# Designing a nanobody against a RelE/ParE family toxin

The target is a type II toxin-antitoxin system RelE/ParE family toxin from Hyphomicrobium sp.

Target sequence: MRIEFAAAAERELDEVVSYFEARRPGLGLAFAAEVASAVARIEQYPNARQSLSGGTRRCLLRKFEYGLVYQVRGDVATVYAVMHLRRRPTYWRSRLDTK

Starting nanobody, numbered sequentially along its chain: EVQLVESGGGLVQAGGSLRLSCVASGIKGALIVVAWYRQPPGNERDWVATIYLNAKKYADSVKGRFTVSRDNAKNTLYLQMNSLEPEDTATYYCWDFLNQIWGQGTLVTVSS

Co-folded model of the target and the binder:
């Protein structure tokens, strides 16, 4: 199973890391480490979570109020959002189309 | 068992270049969040650079001179060091945030 991040999700990760680093040195890197842990769980169990909508799933981070929104196609899981759990649950939906 | 092994250090004159490698073995999960640190002689370990996914962050003292990169197929983290200065003399370590492990270090000595 390969894990990829859509460009928008990469930008969100960098934004959230920068946000937490501004609050406390090292906190943004702790957030990035939690993202790495979530990616490892997706890689190991890509279909363990129920589908949300449009074939997407969400893996929650353990220590932060964020989740990774992803979709599995073949042997690739693509992360489309690094989402704060209080945002509208569908704000990332347009990212699913590669037009 | 997860292990990180640094290599590529050595003696180089000021203005020179070196490329350090950090090879990971026994890794569970990808090398997603990894960093280079350095410890100058008689000093504490200082952060140098971090790579997470495709984003890269650098300490101000090395911006424009050092470049971090990763080869996922080889589980290898690289640090390209250009325009080296005597103050870059240190033992360089890689750190994997997921597994919370250090490598053993590789010594870089920059002579004037």
């Amino acid at each position: 199973m390969r894990i990829e991040f859509a460009a928008a999700a990469e930008r969100e990760l960098d934004e959230v890391v920068s946000y937490f680093e501004a609050r406390r040195p090292g906190l943004g890197l702790a957030f990035a480490a939690e993202v790495a842990s979530a990616v490892a769980r997706i890689e190991q169990y890509p279909n363990a979570r129920q589908s949300l909508s449009g074939g997407t799933r969400r893996c929650l981070l353990r220590k932060f109020e964020y989740g990774l929104v992803y979709q599995v196609r073949g042997d690739v899981a693509t992360v489309y959002a690094v989402m704060h759990l209080r945002r509208r649950p569908t704000y990332w939906r347009s990212r699913l189309d590669t037009k | 068992e997860v292990q990180l092994v640094e290599s590529g250090g050595g003696l180089v004159q000021a203005g020179g270049s070196l490329r350090l490698s950090c090879v990971a073995s026994g890794i569970k999960g990808a090398l997603i969040v990894v960093a280079w640190y350095r410890q100058p002689p008689g000093n504490e370990r200082d952060w140098v650079a971090t790579i997470y996914l495709n984003a890269k962050k650098y300490a101000d003292s090395v911006k424009g001179r050092f470049t971090v990169s990763r080869d996922n197929a080889k589980n290898t983290l690289y640090l390209q060091m250009n325009s080296l200065e005597p103050e870059d003399t240190a033992t360089y370590y890689c750190w994997d945030f997921l597994n919370q492990i250090w490598g053993q270090g590789t010594l870089v000595t920059v002579s004037s």

All structures and binding effects here are predictions from computer-modelled interfaces, and none has been measured.

## CDR2 and the surface around target Asp14

Problem: Predict the outcome of changing binder Ala55 to Asn on complex formation with the target.

Solution: Complex formation is predicted to be favoured. Ala55, in CDR2, hardly reaches target Asp14, whereas the longer Asn rests against it. A polar amide plausibly suits this acidic neighbour. The mutant becomes the current lead.

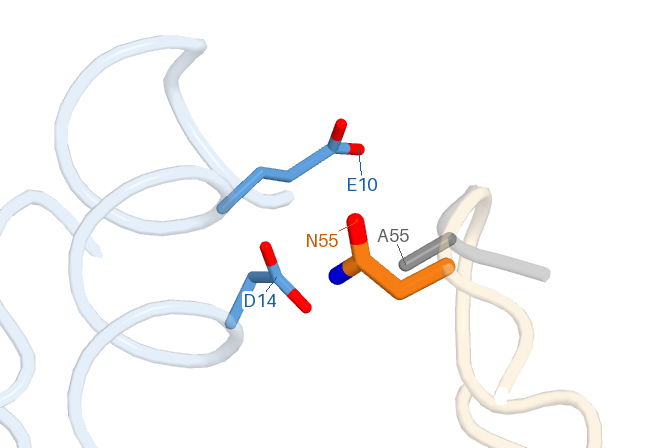
Ala55 to Asn beside target Glu10 and Asp14, with the old side chain gray, the new one orange and target residues blue. Only one of the repeated predictions is pictured each time, with dashes for its possible hydrogen bonds; the text follows the consensus of the predictions, so the two can differ.

Problem: Do Leu53 to Phe and Asn55 to Phe together make the current lead a weaker binder?

Solution: No, a stronger one is predicted. In a shifted pose, binder position 53 keeps target Phe5 and Leu13 and trades Glu10 for Val35 and Ala36, nonpolar company that should suit a ring. Binder Phe55 lies against target Glu10 and Asp14. Both replacements are carried forward, and neither can be credited alone.

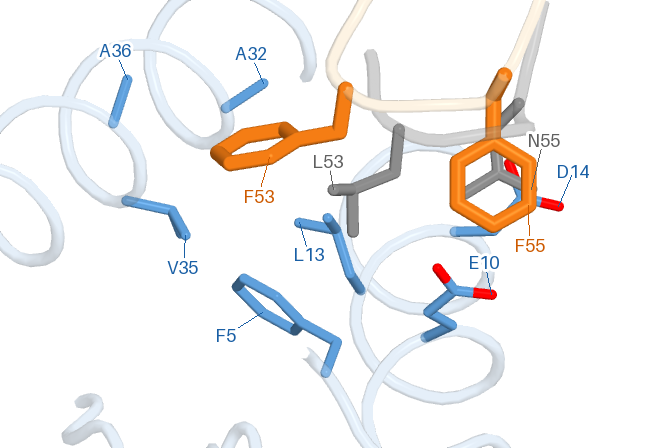
Leu53 to Phe and Asn55 to Phe, with target Phe5, Glu10, Leu13, Asp14, Val35 and Ala36.

Problem: Would binder Lys57 to Trp be a gain or a loss for binding?

Solution: A predicted loss. Lys57, in CDR2, forms a salt bridge with target Asp14. Trp gives this up to lie against target Val17, Glu21 and Leu29, which apparently does not repay the lost charge pair in this setting. The current lead stays.

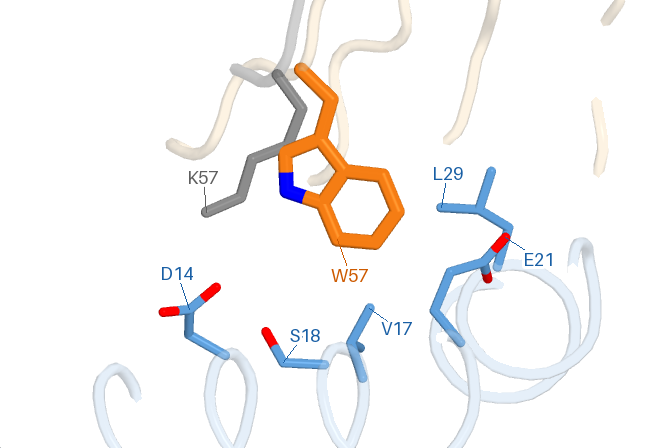
Lys57 to Trp, with target Asp14, Val17, Glu21 and Leu29.

## The binder loops facing target Ala32 and Ala36

Problem: Choose one label for binder Val33 to Met with Tyr52 to Phe: beneficial, detrimental, or neutral.

Solution: Strongly detrimental, by prediction. In the current lead, Val33 of CDR1 touches target Ala32, while Tyr52 of CDR2 hydrogen-bonds to target Asp14 and meets Val17, Leu29 and Ala32. Phe lacks the hydroxyl for that bond, but the mutant cannot be placed reliably on the target, so the cause is uncertain. Neither replacement is kept.

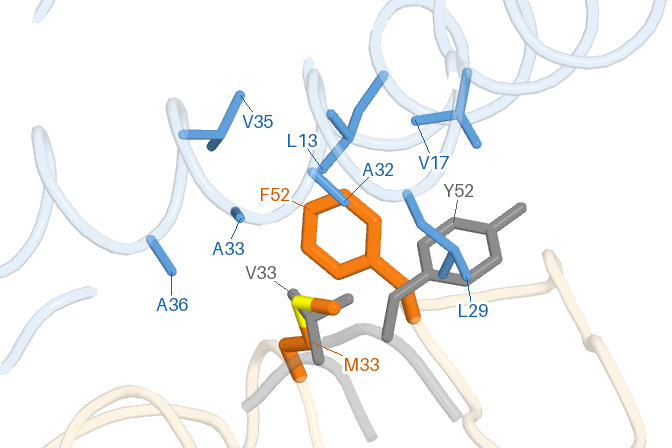
Val33 to Met and Tyr52 to Phe, with target Leu13, Val17, Leu29, Ala32 and Ala36.

Problem: Predict the outcome of binder Val33 to Met with Leu98 to Ile on complex formation.

Solution: It is predicted to be favoured. Met33 keeps target Ala32 and extends to Ala36, while position 98, in CDR3, moves from target Ala33 to Ala36 and Val39. The pose shifts, bringing binder framework residue Trp47 onto target Leu29. Better coverage of this nonpolar helix face may explain the pair's effect. This mutant is now the current lead.

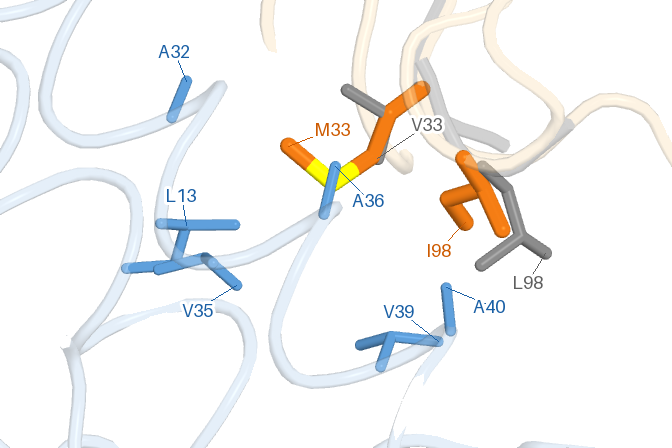
Val33 to Met and Leu98 to Ile, with the old binder laid onto the new pose near target Ala32, Ala36 and Val39.

## CDR2 along the helix of target Glu10 and Asp14

Problem: Does Tyr52 to Phe alone make the current lead a weaker binder?

Solution: Yes, it is predicted to be weaker. Tyr52 touches target Leu13 and Val17 and hydrogen-bonds to Asp14. Phe, with no hydroxyl, settles among target Leu13, Val35 and Ala36. As the binder moves, its Ile32 gains contacts, but its Lys57 loses the salt bridge to target Asp14. Losing these polar links probably outweighs the new packing, and Tyr52 stays.

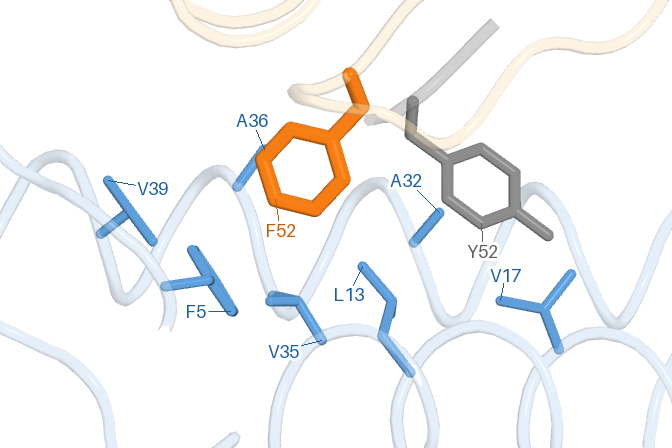
Tyr52 to Phe, with target Leu13, Val17, Val35 and Ala36.

Problem: Would binder Phe55 to Asn be a gain or a loss for binding?

Solution: A loss is expected. Phe55 lies against target Arg11 and Asp14, while the smaller Asn only grazes Glu10, Leu13 and Asp14. The pose shifts, and binder Tyr52 loses its hydrogen bond to target Asp14. Here Asn seems too loosely placed to replace the ring. The current lead is unchanged.

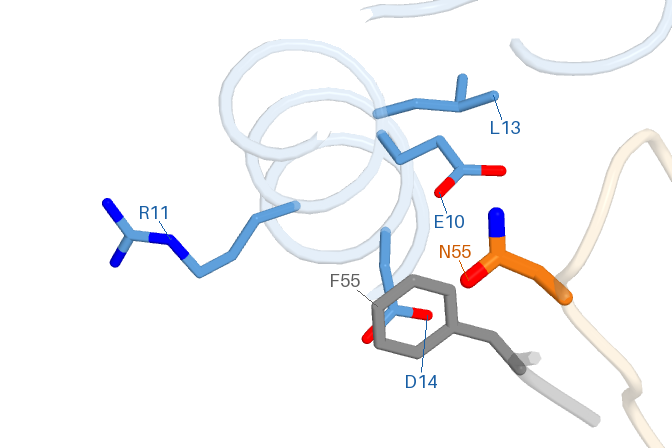
Phe55 to Asn, with target Glu10, Arg11, Leu13 and Asp14.

Problem: Choose one label for binder Asn54 to Arg: beneficial, detrimental, or neutral.

Solution: About neutral, as modelled. Asn54 has no lasting contact with the target. Arg forms a salt bridge with target Glu10 but also approaches the positive Arg11, so attraction and repulsion may roughly cancel. The replacement is not adopted.

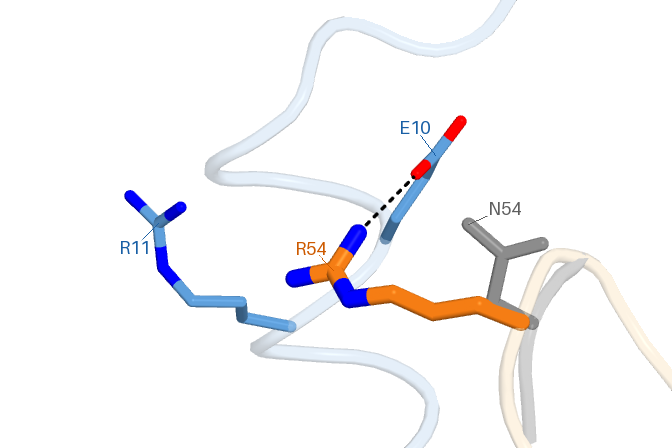
Asn54 to Arg, with target Glu10 and Arg11.

## The three CDRs across the two target helices

Problem: Predict the outcome of binder Met33 to Tyr, Phe53 to Leu and Phe97 to Ile on complex formation.

Solution: It is predicted to be strongly disfavoured. In the current lead, Met33 covers target Ala32 and Ala36, Phe53 meets target Phe5, Glu10 and Leu13, and Phe97 of CDR3 covers target Ala33. The mutant has no dependable pose, so contacts cannot show which replacement is responsible. All three are dropped.

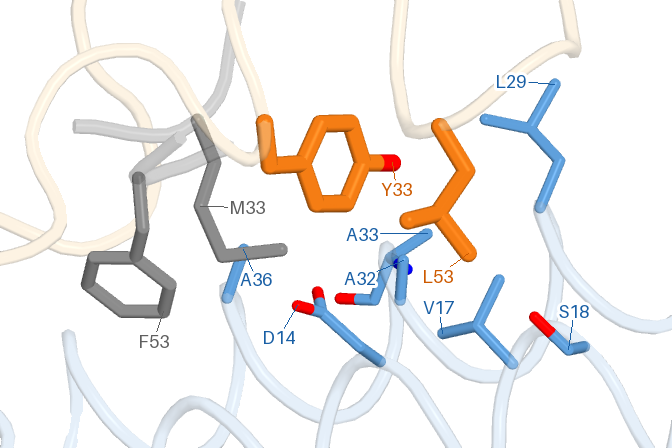
Met33 to Tyr and Phe53 to Leu, with target Asp14, Val17, Leu29, Ala32 and Ala36.

Problem: Do Tyr52 to Phe and Asn54 to Arg make the current lead a weaker binder?

Solution: Yes, weaker in the prediction. Phe52 leaves target Asp14 for the hydrophobic patch of Phe5, Leu13, Val35, Ala36 and Val39, and position 54 gains a salt bridge to target Glu10. However, binder Phe53 slips off target Glu10 and Leu13, and binder Phe55 off target Asp14. The new contacts apparently fall short of compensating, and the current lead stands.

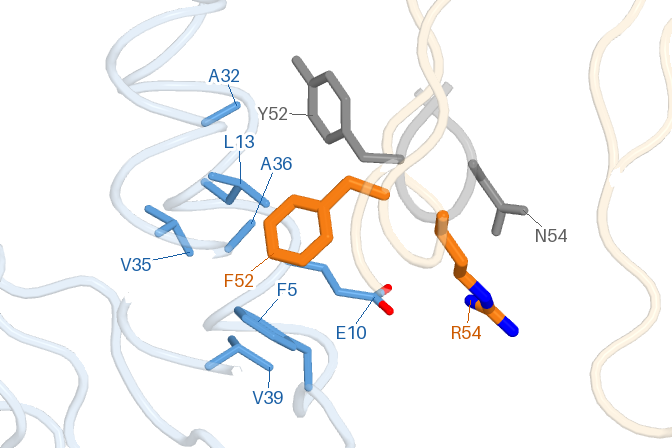
Tyr52 to Phe and Asn54 to Arg, with target Phe5, Glu10, Leu13, Val35, Ala36 and Val39.

Problem: Would binder Ile32 to Thr with Phe97 to Asp be a gain or a loss for binding?

Solution: A computed loss. Position 32, in CDR1, makes only glancing contact, with target Ile3 before and Ala36 after. Phe97 rests on target Ala33, which Asp scarcely reaches, and the shifted binder loses the salt bridge from its Lys57 to target Asp14. A carboxylate is probably a poor cover for alanine. Neither replacement is retained.

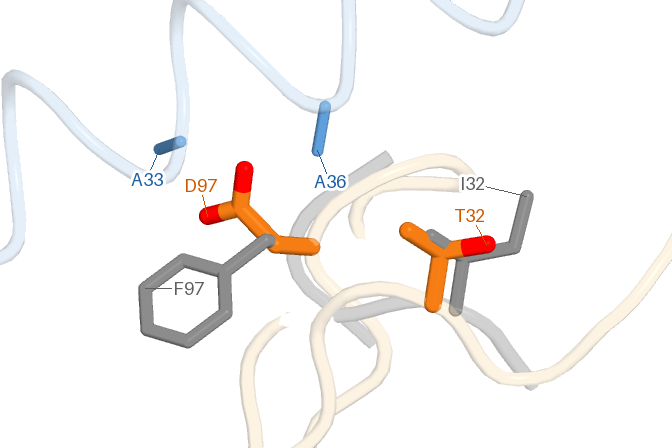
Ile32 to Thr and Phe97 to Asp, with the old binder laid onto the new pose near target Ala33 and Ala36.

Problem: Choose one label for binder Thr50 to Arg with Phe53 to Tyr: beneficial, detrimental, or neutral.

Solution: Predicted to be highly detrimental. Thr50, in CDR2, just brushes target Leu29, and Phe53 sits against target Phe5, Glu10 and Leu13. A bulky charge and an added hydroxyl may suit these largely nonpolar surroundings badly, but no trustworthy pose emerges to confirm this. The mutant is set aside.

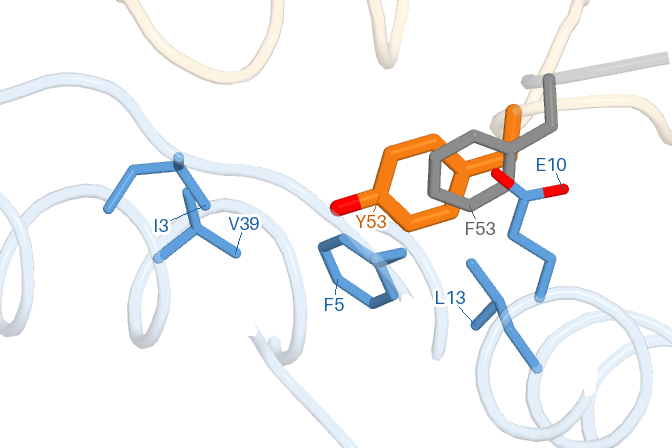
Phe53 to Tyr, with the mutant laid onto the earlier design's pose near target Ile3, Phe5, Glu10, Leu13 and Val39.

Problem: Predict the outcome of binder Phe97 to Asp alone on complex formation.

Solution: Complex formation is predicted to be heavily disfavoured. Contact with target Ala33 fades, and in the altered pose binder Tyr52 no longer packs against target Leu13 and Asp14. This isolates position 97 and suggests that its ring helps seat the whole binder. The contacts do not explain why the loss is milder alongside Ile32 to Thr. Phe97 stays.

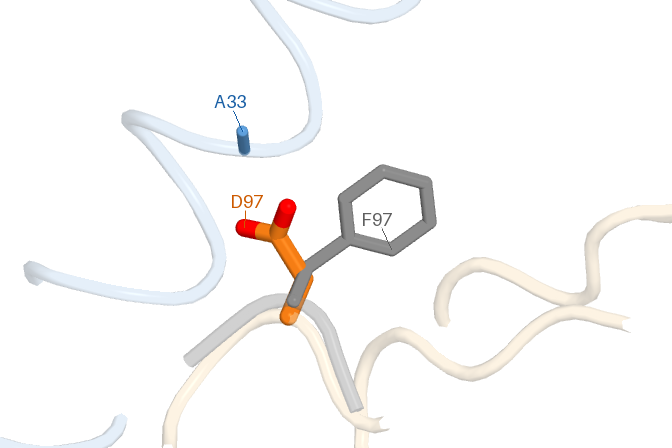
Phe97 to Asp, with the old binder laid onto the new pose near target Ala33.

Problem: Do Phe53 to Glu and Phe97 to Met make the current lead a weaker binder?

Solution: Yes, a far weaker one is predicted. The binder gives up one ring on target Phe5, Glu10 and Leu13 and another on target Ala33. Its Glu53 might be repelled by target Glu10, but without a reliable pose, blame cannot be assigned. The current lead is retained.

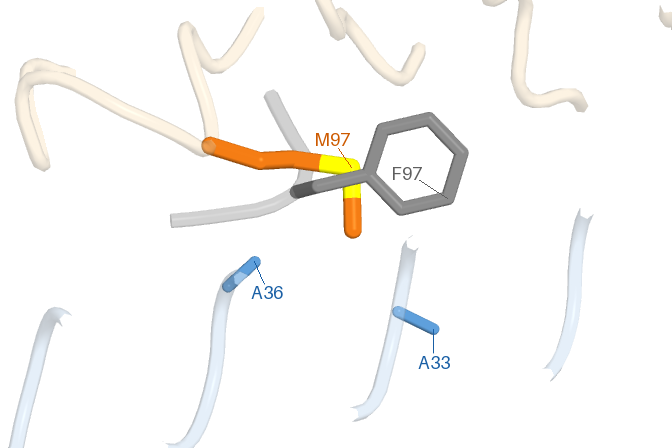
Phe97 to Met, with target Ala33 and Ala36.

## The surface around target Leu13

Problem: Would binder Tyr52 to Phe, Asn54 to Arg and Lys57 to Trp together be a gain or a loss for binding?

Solution: A predicted gain. In a shifted pose, Phe52 leaves target Asp14 and Val17 to sit among Phe5, Leu13, Val35 and Ala36. Arg54 only skims target Glu10. Position 57 exchanges its salt bridge to target Asp14 and hydrogen bond to Ser18 for packing against Val17 and Ala32.

The first two replacements without Trp57 are a predicted loss, so Trp57 makes the difference here, although it fares poorly alone in an earlier lead. Plausibly, Trp fills the space that ring 52 vacates beside target Val17. All three pass into the current lead.

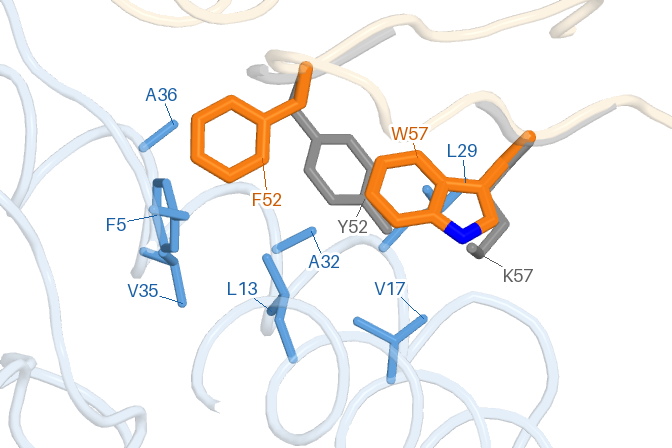
Tyr52 to Phe and Lys57 to Trp, with the old binder laid onto the new pose near target Phe5, Leu13, Val17, Ala32, Val35 and Ala36.

Problem: Choose one label for binder Met33 to Trp with Phe52 to Trp: beneficial, detrimental, or neutral.

Solution: Severely detrimental, as computed. Met33 already fits against target Ala32, Ala33 and Ala36, and Phe52 against target Phe5, Leu13, Val35 and Ala36. Two large indoles may overcrowd this area, though the mutant yields no convincing pose to inspect. Both are discarded.

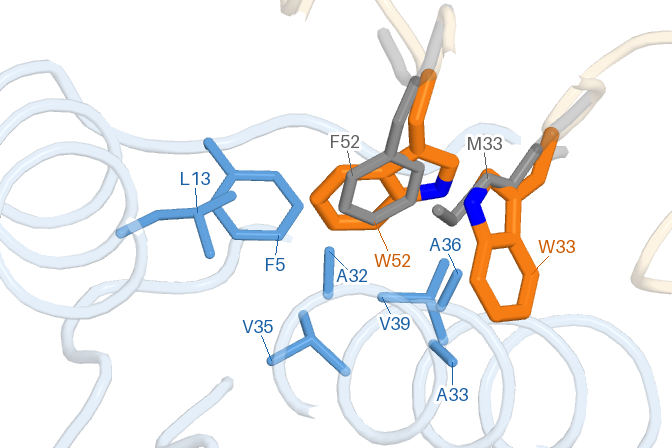
Met33 to Trp and Phe52 to Trp, with target Phe5, Leu13, Ala32, Ala33, Val35 and Ala36.

Problem: Predict the outcome of Phe55 to Asn in the current lead on complex formation.

Solution: It is predicted to be favoured. Phe55 leans on target Glu10, Leu13 and Asp14. Asn keeps the Leu13 contact and hydrogen-bonds to Asp14 and the backbone of Glu10, while binder Trp57 gains target Leu13. The same replacement is unfavourable in the earlier setting, so the new pose probably brings the amide within reach of its partners. Asn55 is kept.

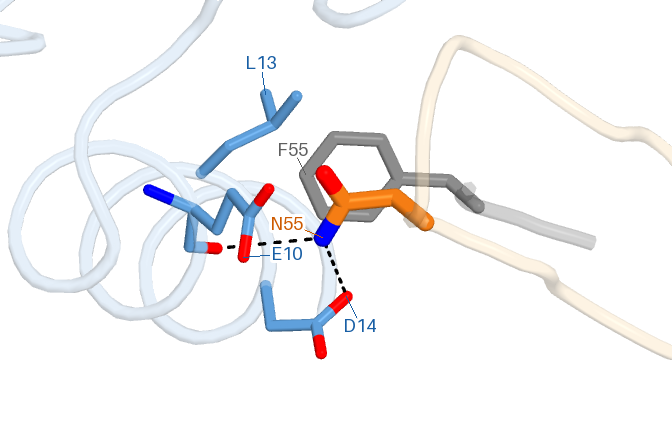
Phe55 to Asn, with target Glu10, Leu13 and Asp14.

## The whole interface

This last mutant is the best design overall, with a confidently modelled interface and far better predicted binding than the start. It carries Val33 to Met, Tyr52 to Phe, Leu53 to Phe, Asn54 to Arg, Ala55 to Asn, Lys57 to Trp and Leu98 to Ile.

Final sequence: EVQLVESGGGLVQAGGSLRLSCVASGIKGALIMVAWYRQPPGNERDWVATIFFRNKWYADSVKGRFTVSRDNAKNTLYLQMNSLEPEDTATYYCWDFINQIWGQGTLVTVSS

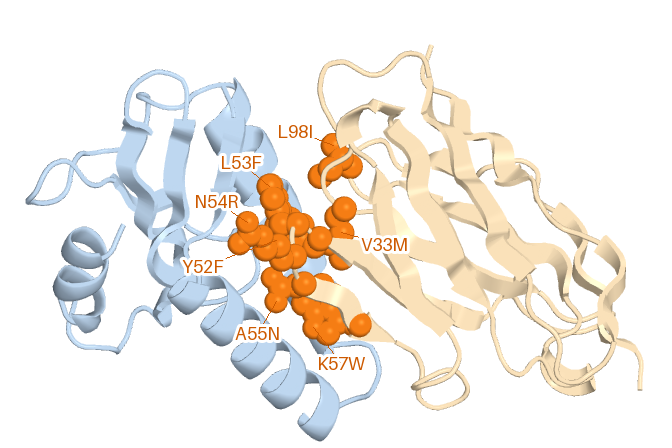
The final complex, with the target pale blue, the binder pale orange and side chains that differ from the start as orange spheres.

The predictions favour an aromatic core in CDR2. Binder Phe52 sits between the helices on target Phe5, Leu13, Val35, Ala36 and Val39. It is flanked by Phe53, on target Ile3, Phe5 and Val39, and Trp57, on target Leu13, Val17 and Ala32. Nonpolar side chains at binder Ile32, Met33, Trp47, Phe97 and Ile98 cover the alanine-rich helix from target Leu29 to Ala40.

Along the acidic edge, the predictions favour polar partners. Binder Asn55 and Trp57 hydrogen-bond to target Asp14, and binder Arg54 pairs with target Glu10, although that replacement shows no benefit alone.

They argue against Asp at binder position 97 and, less certainly because these come in combinations, against Tyr or Trp at 33, Arg at 50, Trp at 52, and Tyr or Glu at 53. Above all, they favour treating CDR2 as a unit: Phe52 and Trp57 help together, alongside Arg54, but not separately, and Asn55 overtakes Phe once that arrangement is in place.